# Refining an antibody Fv against a protein adenylyltransferase

A phenylalanine sits among leucine and isoleucine side chains on one helix of the target, a protein adenylyltransferase. Together they form a hydrophobic patch bordered by charged and polar residues. An antibody Fv directed at this site was mutated step by step, with each candidate built from the best design so far and compared with it. All structures and binding effects were computed, not measured.

Target sequence: MQTARVRTLEDVQKILRAHRKELSEKYGVKRIGVFGSYSRNEQRPDSDVDILVEFKQPVGLIEFIRLQKYLEELLGVRVDLVTKGALKRRIRERILKEVKYV

Starting Fv: VH: EVQLVESGGGLVQPGGSLRLSCAASGFDVKNALMNWVRQAPGKGLEWVGQINIEDLGGTTHYAESVKGRFTISRDDSKNSLYLQMNSLKTEDTAVYYCARIAVGSRKQKAYWGQGTTVTVSS VL: DIVMTQTPLSLSVTPGQPASISCKSSQSFNDPVYESLINWVLQKPGQSPQRLIYEVSYRASGVPDRFSGSGSGTDFTLKISRVEAEDVGVYYCMQLGDPFTFGQGTKLEIK

Modelled complex:
Amino acid sequence: MQTARVRTLEDVQKILRAHRKELSEKYGVKRIGVFGSYSRNEQRPDSDVDILVEFKQPVGLIEFIRLQKYLEELLGVRVDLVTKGALKRRIRERILKEVKYV
Amino acid sequence: EVQLVESGGGLVQPGGSLRLSCAASGFDVKNALMNWVRQAPGKGLEWVGQINIEDLGGTTHYAESVKGRFTISRDDSKNSLYLQMNSLKTEDTAVYYCARIAVGSRKQKAYWGQGTTVTVSS
Amino acid sequence: DIVMTQTPLSLSVTPGQPASISCKSSQSFNDPVYESLINWVLQKPGQSPQRLIYEVSYRASGVPDRFSGSGSGTDFTLKISRVEAEDVGVYYCMQLGDPFTFGQGTKLEIK
Repeated sequence: MQTARVRTLEDVQKILRAHRKELSEKYGVKRIGVFGSYSRNEQRPDSDVDILVEFKQPVGLIEFIRLQKYLEELLGVRVDLVTKGALKRRIRERILKEVKYV
Repeated sequence: EVQLVESGGGLVQPGGSLRLSCAASGFDVKNALMNWVRQAPGKGLEWVGQINIEDLGGTTHYAESVKGRFTISRDDSKNSLYLQMNSLKTEDTAVYYCARIAVGSRKQKAYWGQGTTVTVSS
Repeated sequence: DIVMTQTPLSLSVTPGQPASISCKSSQSFNDPVYESLINWVLQKPGQSPQRLIYEVSYRASGVPDRFSGSGSGTDFTLKISRVEAEDVGVYYCMQLGDPFTFGQGTKLEIK
């Protein structure tokens, strides 16, 4: 199930939408969005994709890592998976304004 | 700069209690997987327990050898991790390390404190 | 609990020669995530532990490229391509399941 490497925000969003049901049902995802360089169209070929996730209920650490690795497989690039609480207070408002939800 | 500083070790008799502290700087302890690891004299490393990231439930987990006797807690306002040790046994004698063991996030580094020594002896 | 068995438990190596340490889990992880969470830790004499390798094969920040990790399934390996005097200490493999467990340690000495 190796996909081609994503290059743009639109590539990322398309893949996430196509897998929305699995993200919700298997991984407990309530809402998922892209921020950082991809959301600003400033990504380089070696850029990670920054993804903000909200869960329906808290998941354990291993399931969080499982989701991150699943996203990496789907997108063909490294993923930095982040929850809202993990955002530093100083930058949280900026990131929440720029995030592109699917 | 990340730092972890353990304190509270000492000499205690079997059956006694002791509370270890780990003061953290350079990151918020509530956002990291925090662990206690110990090393008995002349022996290897042994995982004692952990407290999970708050956003992932903040749950605690313990090695079977300490379950029911040791309690891990966190004080976010003091940015500190604690290990309450009750019903101590001679086999609990060890250097105790506080550690941030990075799991999941490739941007987080692992850090270990310098350790604090607990001696359980009559 | 998963037992991690290291071999050898002790190594004596001439400087500049390679070294290899094996770590074998007592059972299959049956899960790619747990299998991917193998760490290697070094404790130099008189120091606290420090991470060398995470996720089987990734070097931690500041770790020289003479250190490499590999493995899959139940069998994992740490290699040092050219041992230096500063590499002396005890090496532990570690699995990050529930519970976390360490191998017994491998003491590396300079011959």

Numbering is sequential along each chain and follows no antibody scheme. Binder residues are labelled heavy or light.

In the starting model, heavy L33, L56 and V103 and light V33 and Y34 covered the patch formed by target L61, I62, F64 and I65. Heavy D55 hydrogen-bonded to target T83 and G85, and both chains formed salt bridges around the border.

## 1. Light Y58N

Light Y58N, in CDR-L2, had no clear effect on predicted binding and was not kept. Neither the tyrosine nor the asparagine held a steady contact with the target, which may explain why the ring was dispensable. A hydrogen bond appeared elsewhere, between heavy S105 and target D80, without evident benefit.

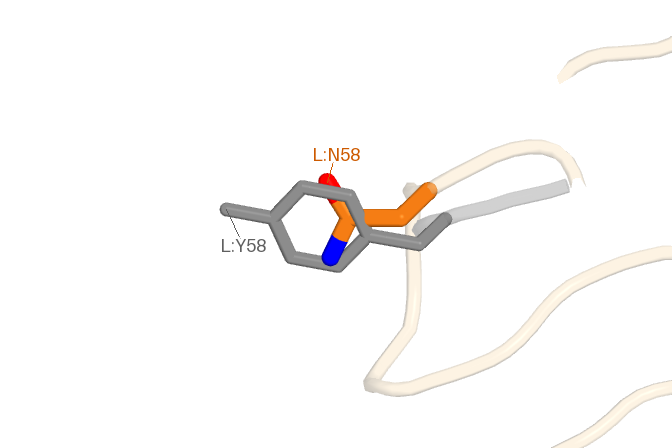
Light Y58N, with the old side chain gray and the new one orange; target residues, blue in these close-ups, are too distant to appear here. In every panel, a dashed line is a polar contact in that particular model; the text counts only contacts that most of the models share.

## 2. Heavy N31D

The candidate with heavy N31D roughly matched the starting design in predicted binding and was set aside. The CDR-H1 asparagine had rested against target A86. Aspartate touched both target G85 and A86 and formed a salt bridge with target R92, while heavy D28 paired with target R89. Charges must shed water to pair, and that cost may have cancelled the attraction.

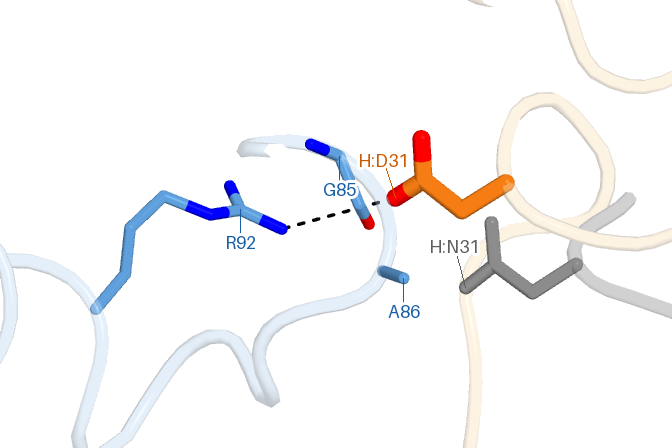
Heavy N31D beside target G85, A86 and R92.

## 3. Heavy N31D with light P32E, V33F and S36T

When heavy N31D was combined with light P32E, V33F and S36T, modelled affinity slipped, and the set was dropped. In CDR-L1, light V33 had lain against target I65 and R66, and phenylalanine also reached target I62 and K69. Light position 32 still had no steady contact, and light position 36 still only grazed target K69. Heavy D31 merely brushed target G85 and A86, without its earlier salt bridge.

The ring's wider reach did not ensure a better interface, although the loss cannot be assigned to any one mutation.

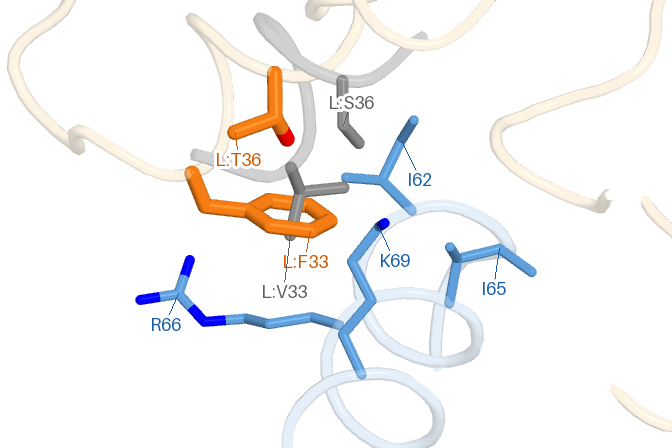
Light V33F and S36T with target I62, I65, R66 and K69.

## 4. Heavy R106Y

Heavy R106Y was evaluated next and was predicted to bind about as strongly as the starting design, so arginine stayed. This CDR-H3 residue had formed a salt bridge with target E72 while lying close to the positive charges of target K69 and R78. Tyrosine nestled against target E72 and R78 and hydrogen-bonded to both. Removing an attraction and a repulsion together plausibly made an even trade.

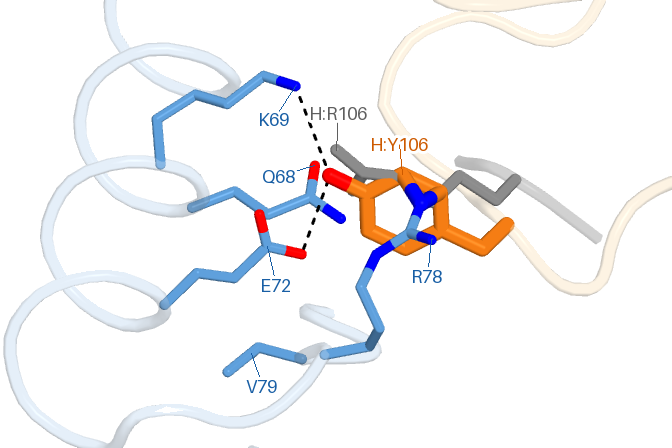
Heavy R106Y among target Q68, K69, E72, R78 and V79.

## 5. Light D31K

Light D31K sent predicted binding downward and was rejected. The CDR-L1 aspartate had formed a salt bridge with target R66, whereas lysine found no stable partner. Heavy L56 also lost contact with target L61. Reversing the charge next to an arginine is the likely cause, and new contacts from CDR-H1 did not make up for it.

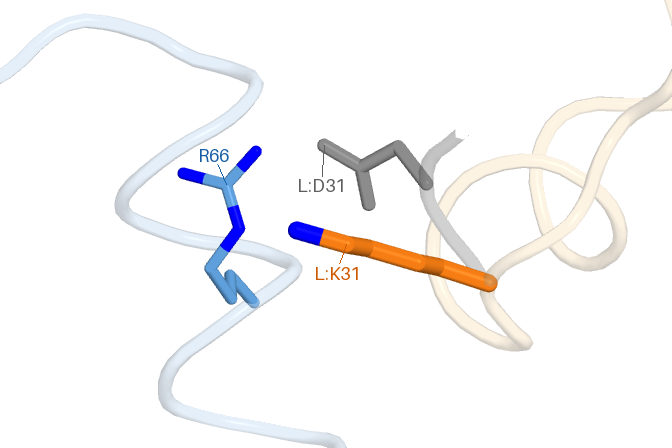
Light D31K and target R66.

## 6. Light Y34F

The binder with light Y34F was computed to be about level with the starting design, and the mutation was not adopted. Both rings leaned on target I62 from CDR-L1. Since phenylalanine is tyrosine without the hydroxyl, that group appeared to contribute little.

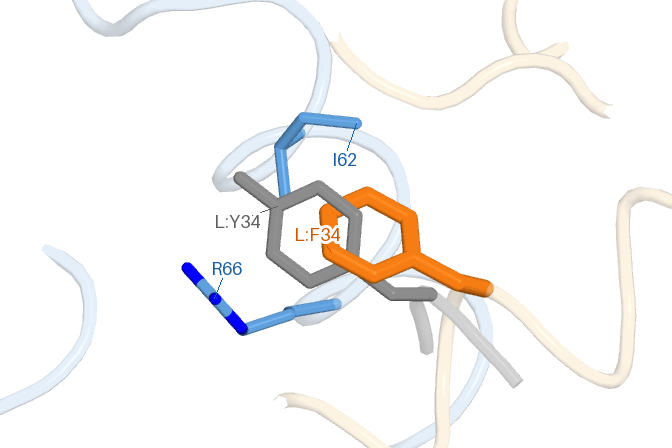
Light Y34F near target I62 and R66.

## 7. Heavy K107R

With heavy K107R, predicted affinity was essentially preserved, and lysine was retained. In CDR-H3, lysine had paired with target D50 and rested against target D80. The broader charged group of arginine bridged to both aspartates, while neighbouring heavy R106 lost its packing against target R78. Either positive residue seemed to suit this acidic spot.

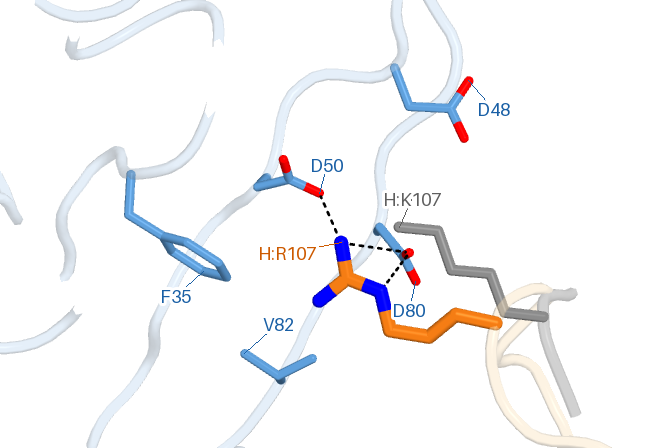
Heavy K107R with target F35, D48, D50, D80 and V82.

## 8. Heavy L56N with light V33E, Y34M and L37D

A candidate carrying heavy L56N and light V33E, Y34M and L37D was predicted to bind far more weakly than the starting design and was discarded. It could not be placed reliably on the target, so its contacts are unknown.

Previously, heavy L56 had covered target L61 and F64, light V33 had met target I65 and R66, and light Y34 had met target I62. Light L37 had skimmed target I62 and I65. Putting polar or charged groups opposite so much hydrophobic surface probably undermined the interface, but the individual effects cannot be separated.

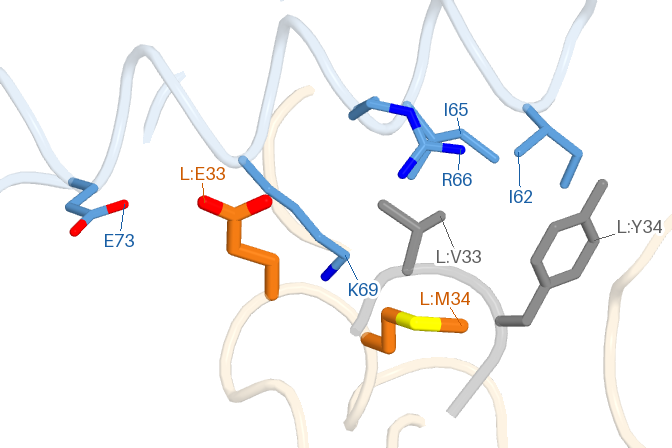
Light V33E and Y34M, laid onto the earlier design's pose, with target I62, I65, R66, K69 and E73.

## 9. Heavy N52Q

Heavy N52Q moved predicted binding upward, and this candidate became the best design so far. The CDR-H2 residue only brushed target L61, both before and after, so its own contacts do not explain the gain.

Nearby, heavy L56 settled against target G60 and formed a backbone-to-backbone hydrogen bond with it. Heavy N31 gained contact with target G85, while heavy L33 left target L61. Glutamine keeps the amide and adds a methylene, which may have let the loop sit more favorably.

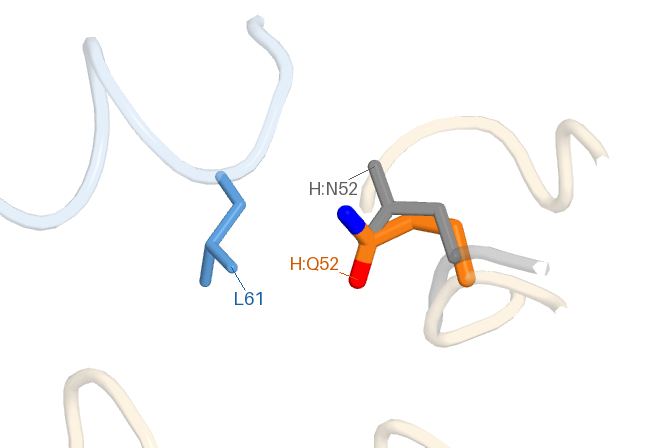
Heavy N52Q next to target L61.

## 10. Heavy G104D

The candidate with heavy G104D underperformed the best design so far in predicted binding and was not kept. The CDR-H3 glycine had hydrogen-bonded through its backbone to target Q68. Aspartate lost that bond and lay against target F64, and the contacts between heavy L56 and target G60 disappeared. A carboxylate pressed against a nonpolar ring gets little in return for lost water, which may account for the decline.

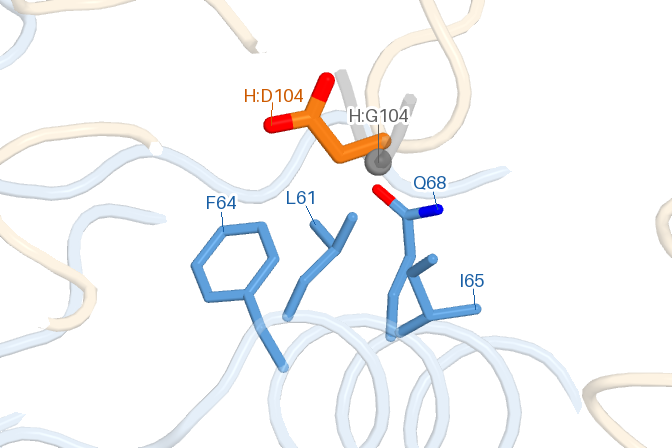
Heavy G104D with target L61, F64, I65 and Q68.

## 11. Heavy L56V

When heavy L56V was made, modelled affinity fell, so leucine stayed. From CDR-H2, leucine had contacted target G60, L61 and F64. Valine touched target V59 and F64 but lost target G60 and L61, along with the backbone hydrogen bond. Hydrophobicity alone seemed insufficient: valine is shorter and branches closer to the backbone, so it probably could not fill the same space.

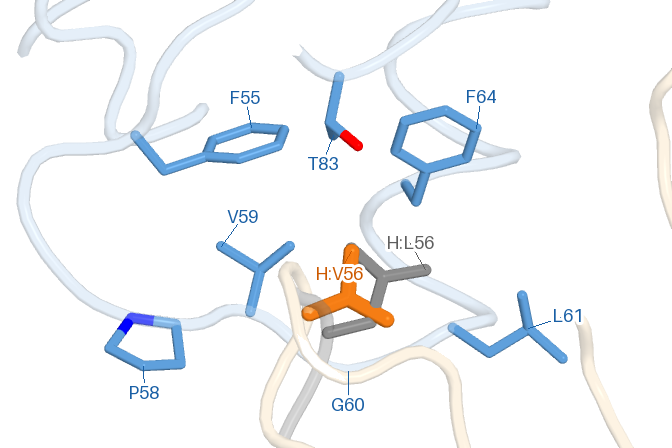
Heavy L56V among target F55, P58, V59, G60, L61, F64 and T83.

## 12. Heavy D55A

On evaluation, heavy D55A gave weaker predicted binding than the best design so far and was dropped. The CDR-H2 aspartate had hydrogen-bonded to target T83 and the backbone of target G85. Alanine, whose side chain cannot make such bonds, only skimmed target P58, T83 and G85. Adjacent heavy L56 also let go of target G60, suggesting that the aspartate helped to position the loop.

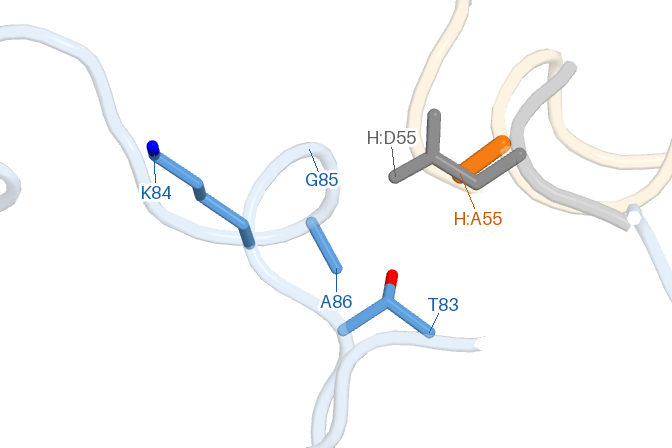
Heavy D55A facing target T83, K84, G85 and A86.

## 13. Light E35Y

For light E35Y, the predicted change in binding was downward, and glutamate was retained. Neither residue at this CDR-L1 position engaged the target steadily, so direct contacts offer no explanation. Elsewhere, light V33 lost contact with target I62, and heavy L56 with target G60. An indirect effect on loop shape or binding orientation is possible.

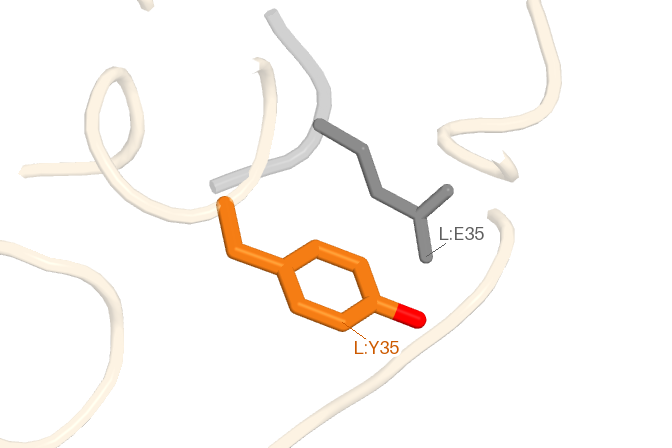
Light E35Y, with the old binder laid onto the new pose and no target residue near enough to draw.

## 14. Heavy D55Y

The binder with heavy D55Y was predicted to fall short of the best design so far and was set aside. Tyrosine lay against target T83 and G85 but made none of the aspartate's hydrogen bonds. The backbone bonds from heavy L56 to target G60 and from heavy G104 to target Q68 were also lost. With both alanine and tyrosine faring worse, this position appeared to need a compact hydrogen-bond acceptor.

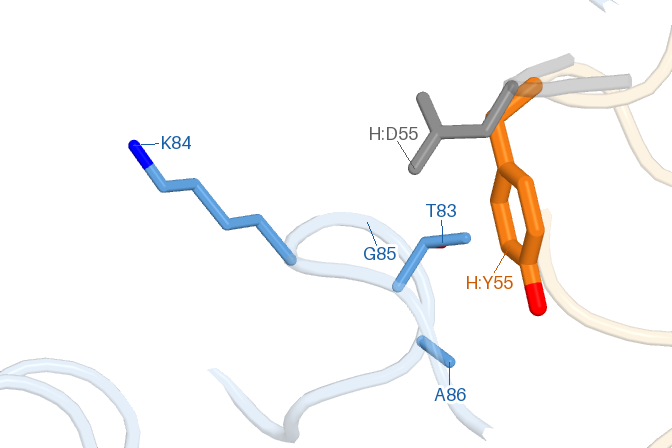
Heavy D55Y facing target T83, K84, G85 and A86.

## 15. Heavy V103L

With heavy V103L in place, computed affinity held about steady, and the mutation was not carried forward. The CDR-H3 valine had touched target L61 and I65, while leucine touched only target L61. This position seemed to tolerate either aliphatic shape, unlike heavy position 56.

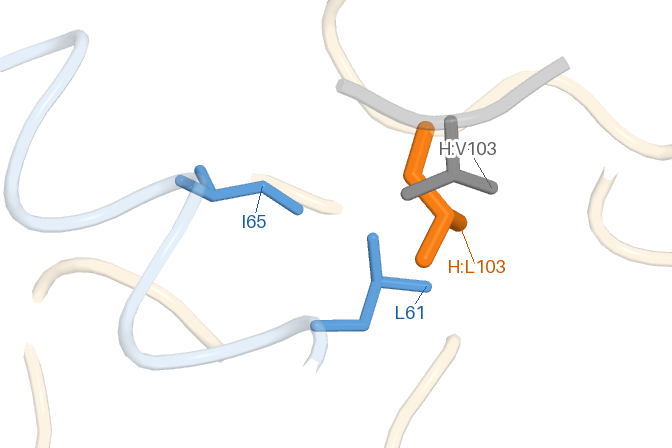
Heavy V103L beside target L61 and I65.

## 16. Heavy I53Q and G104T with light Y34E and S36F

Evaluated together, heavy I53Q and G104T and light Y34E and S36F gave stronger predicted binding. All four joined heavy N52Q in the best design so far.

Heavy I53 had lacked a steady contact, whereas glutamine hydrogen-bonded to target T83. Heavy T104 exchanged glycine's backbone bond to target Q68 for contact with target F64. Light E34 rested on target I62 as tyrosine had, and light F36 lay against target K69, to which serine had been hydrogen-bonded. Light D31 also gained contact with target I62, while heavy L56 lost its hold on target G60.

Threonine is uncharged and carries a methyl group, so it may suit target F64 better than aspartate did. However, none of these mutations was tested alone, and none can take the credit.

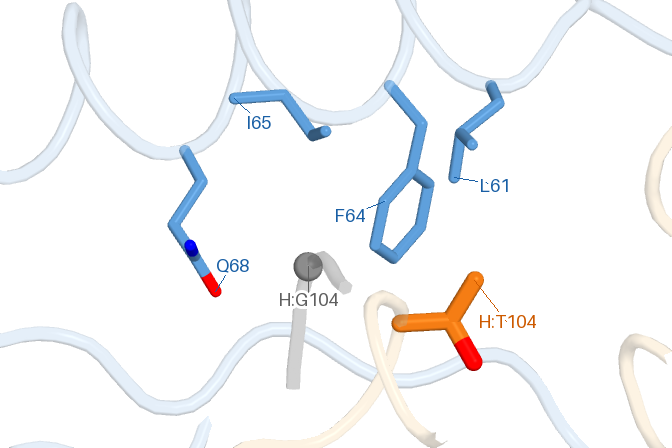
Heavy G104T with target L61, F64, I65 and Q68.

## 17. Light N30L

Light N30L shifted predicted binding in no clear direction and was not kept. Neither asparagine nor leucine made a lasting contact from this CDR-L1 position. The added hydrophobic surface presumably had nothing on the target to bury itself against.

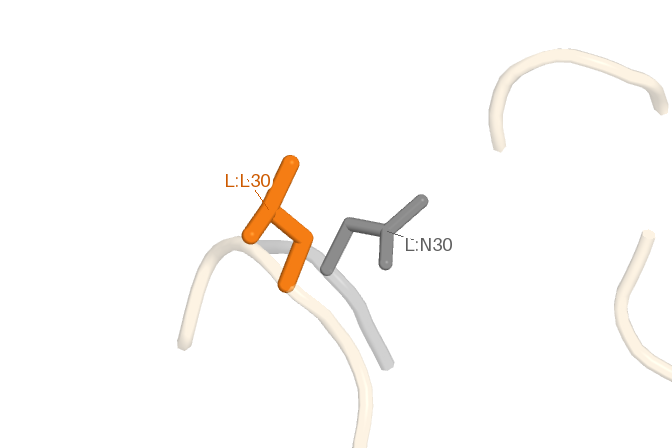
Light N30L, with no target residue close enough to show.

## 18. Light P99S

The candidate with light P99S was predicted to outbind the best design so far and replaced it. Neither proline nor serine at this CDR-L3 position touched the target steadily. In the other chain, heavy Q52 now pressed against target L61 and hydrogen-bonded to its backbone, while heavy V103 lost contact with that leucine. Releasing proline's backbone constraint may have let neighbouring loops adjust, although the contacts do not establish how.

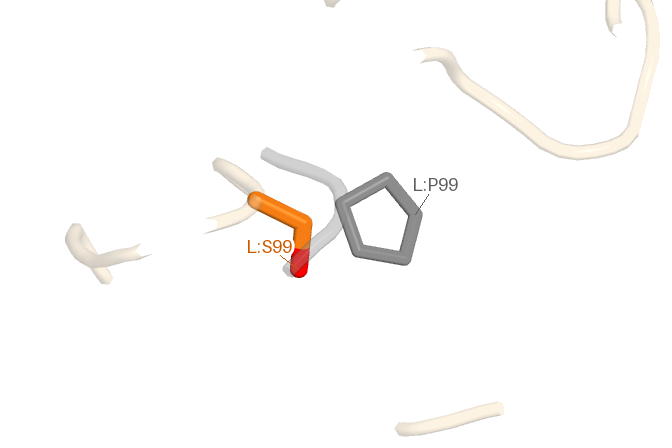
Light P99S, with no target residue within drawing distance.

## The final design

The best design overall carried heavy N52Q, I53Q and G104T and light Y34E, S36F and P99S. Its predicted binding was far better than that of the starting Fv, and its interface was modelled with confidence.

Final Fv: VH: EVQLVESGGGLVQPGGSLRLSCAASGFDVKNALMNWVRQAPGKGLEWVGQIQQEDLGGTTHYAESVKGRFTISRDDSKNSLYLQMNSLKTEDTAVYYCARIAVTSRKQKAYWGQGTTVTVSS VL: DIVMTQTPLSLSVTPGQPASISCKSSQSFNDPVEEFLINWVLQKPGQSPQRLIYEVSYRASGVPDRFSGSGSGTDFTLKISRVEAEDVGVYYCMQLGDSFTFGQGTKLEIK

In the final model, heavy L56 again made its backbone bond with target G60, while the bond from heavy Q53 to target T83 was not seen. Contacts that come and go like these deserve caution as explanations.

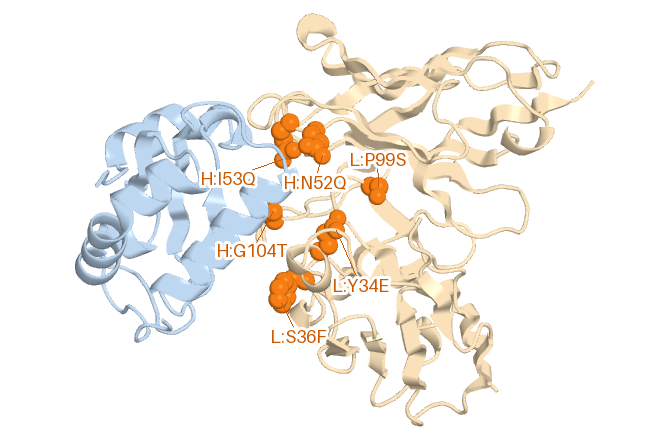
The whole final complex, with the target pale blue, the binder pale orange and the side chains that differ from the start as orange spheres.

## What this target wants from a binder

At the centre, the predictions favor well-fitted nonpolar cover for target L61, I62, F64 and I65. Heavy position 56 preferred leucine to valine, while heavy position 103 accepted either. Heavy T104 and light V33 and L37 added to that cover in the final model.

Beside the patch, they favor specific hydrogen-bonding groups: aspartate at heavy position 55 for target T83 and G85, and glutamine at heavy position 52 near the backbone of target L61. At the border, they favor an acidic light position 31 opposite target R66, and accept lysine or arginine at heavy position 107 opposite target D50. Light E55 paired with target K69 but was never varied, and heavy position 106 took arginine or tyrosine about equally well.

Away from direct contact, serine was favored over proline at light position 99, and glutamate over tyrosine at light position 35. Heavy Q53 and T104 and light E34 and F36 are supported only as a group.

The predictions argue against placing lysine opposite target R66, pressing aspartate against target F64, removing the hydrogen bonds of heavy D55, or making several residues over the hydrophobic patch polar at once. Extra salt bridges alone brought no predicted gain.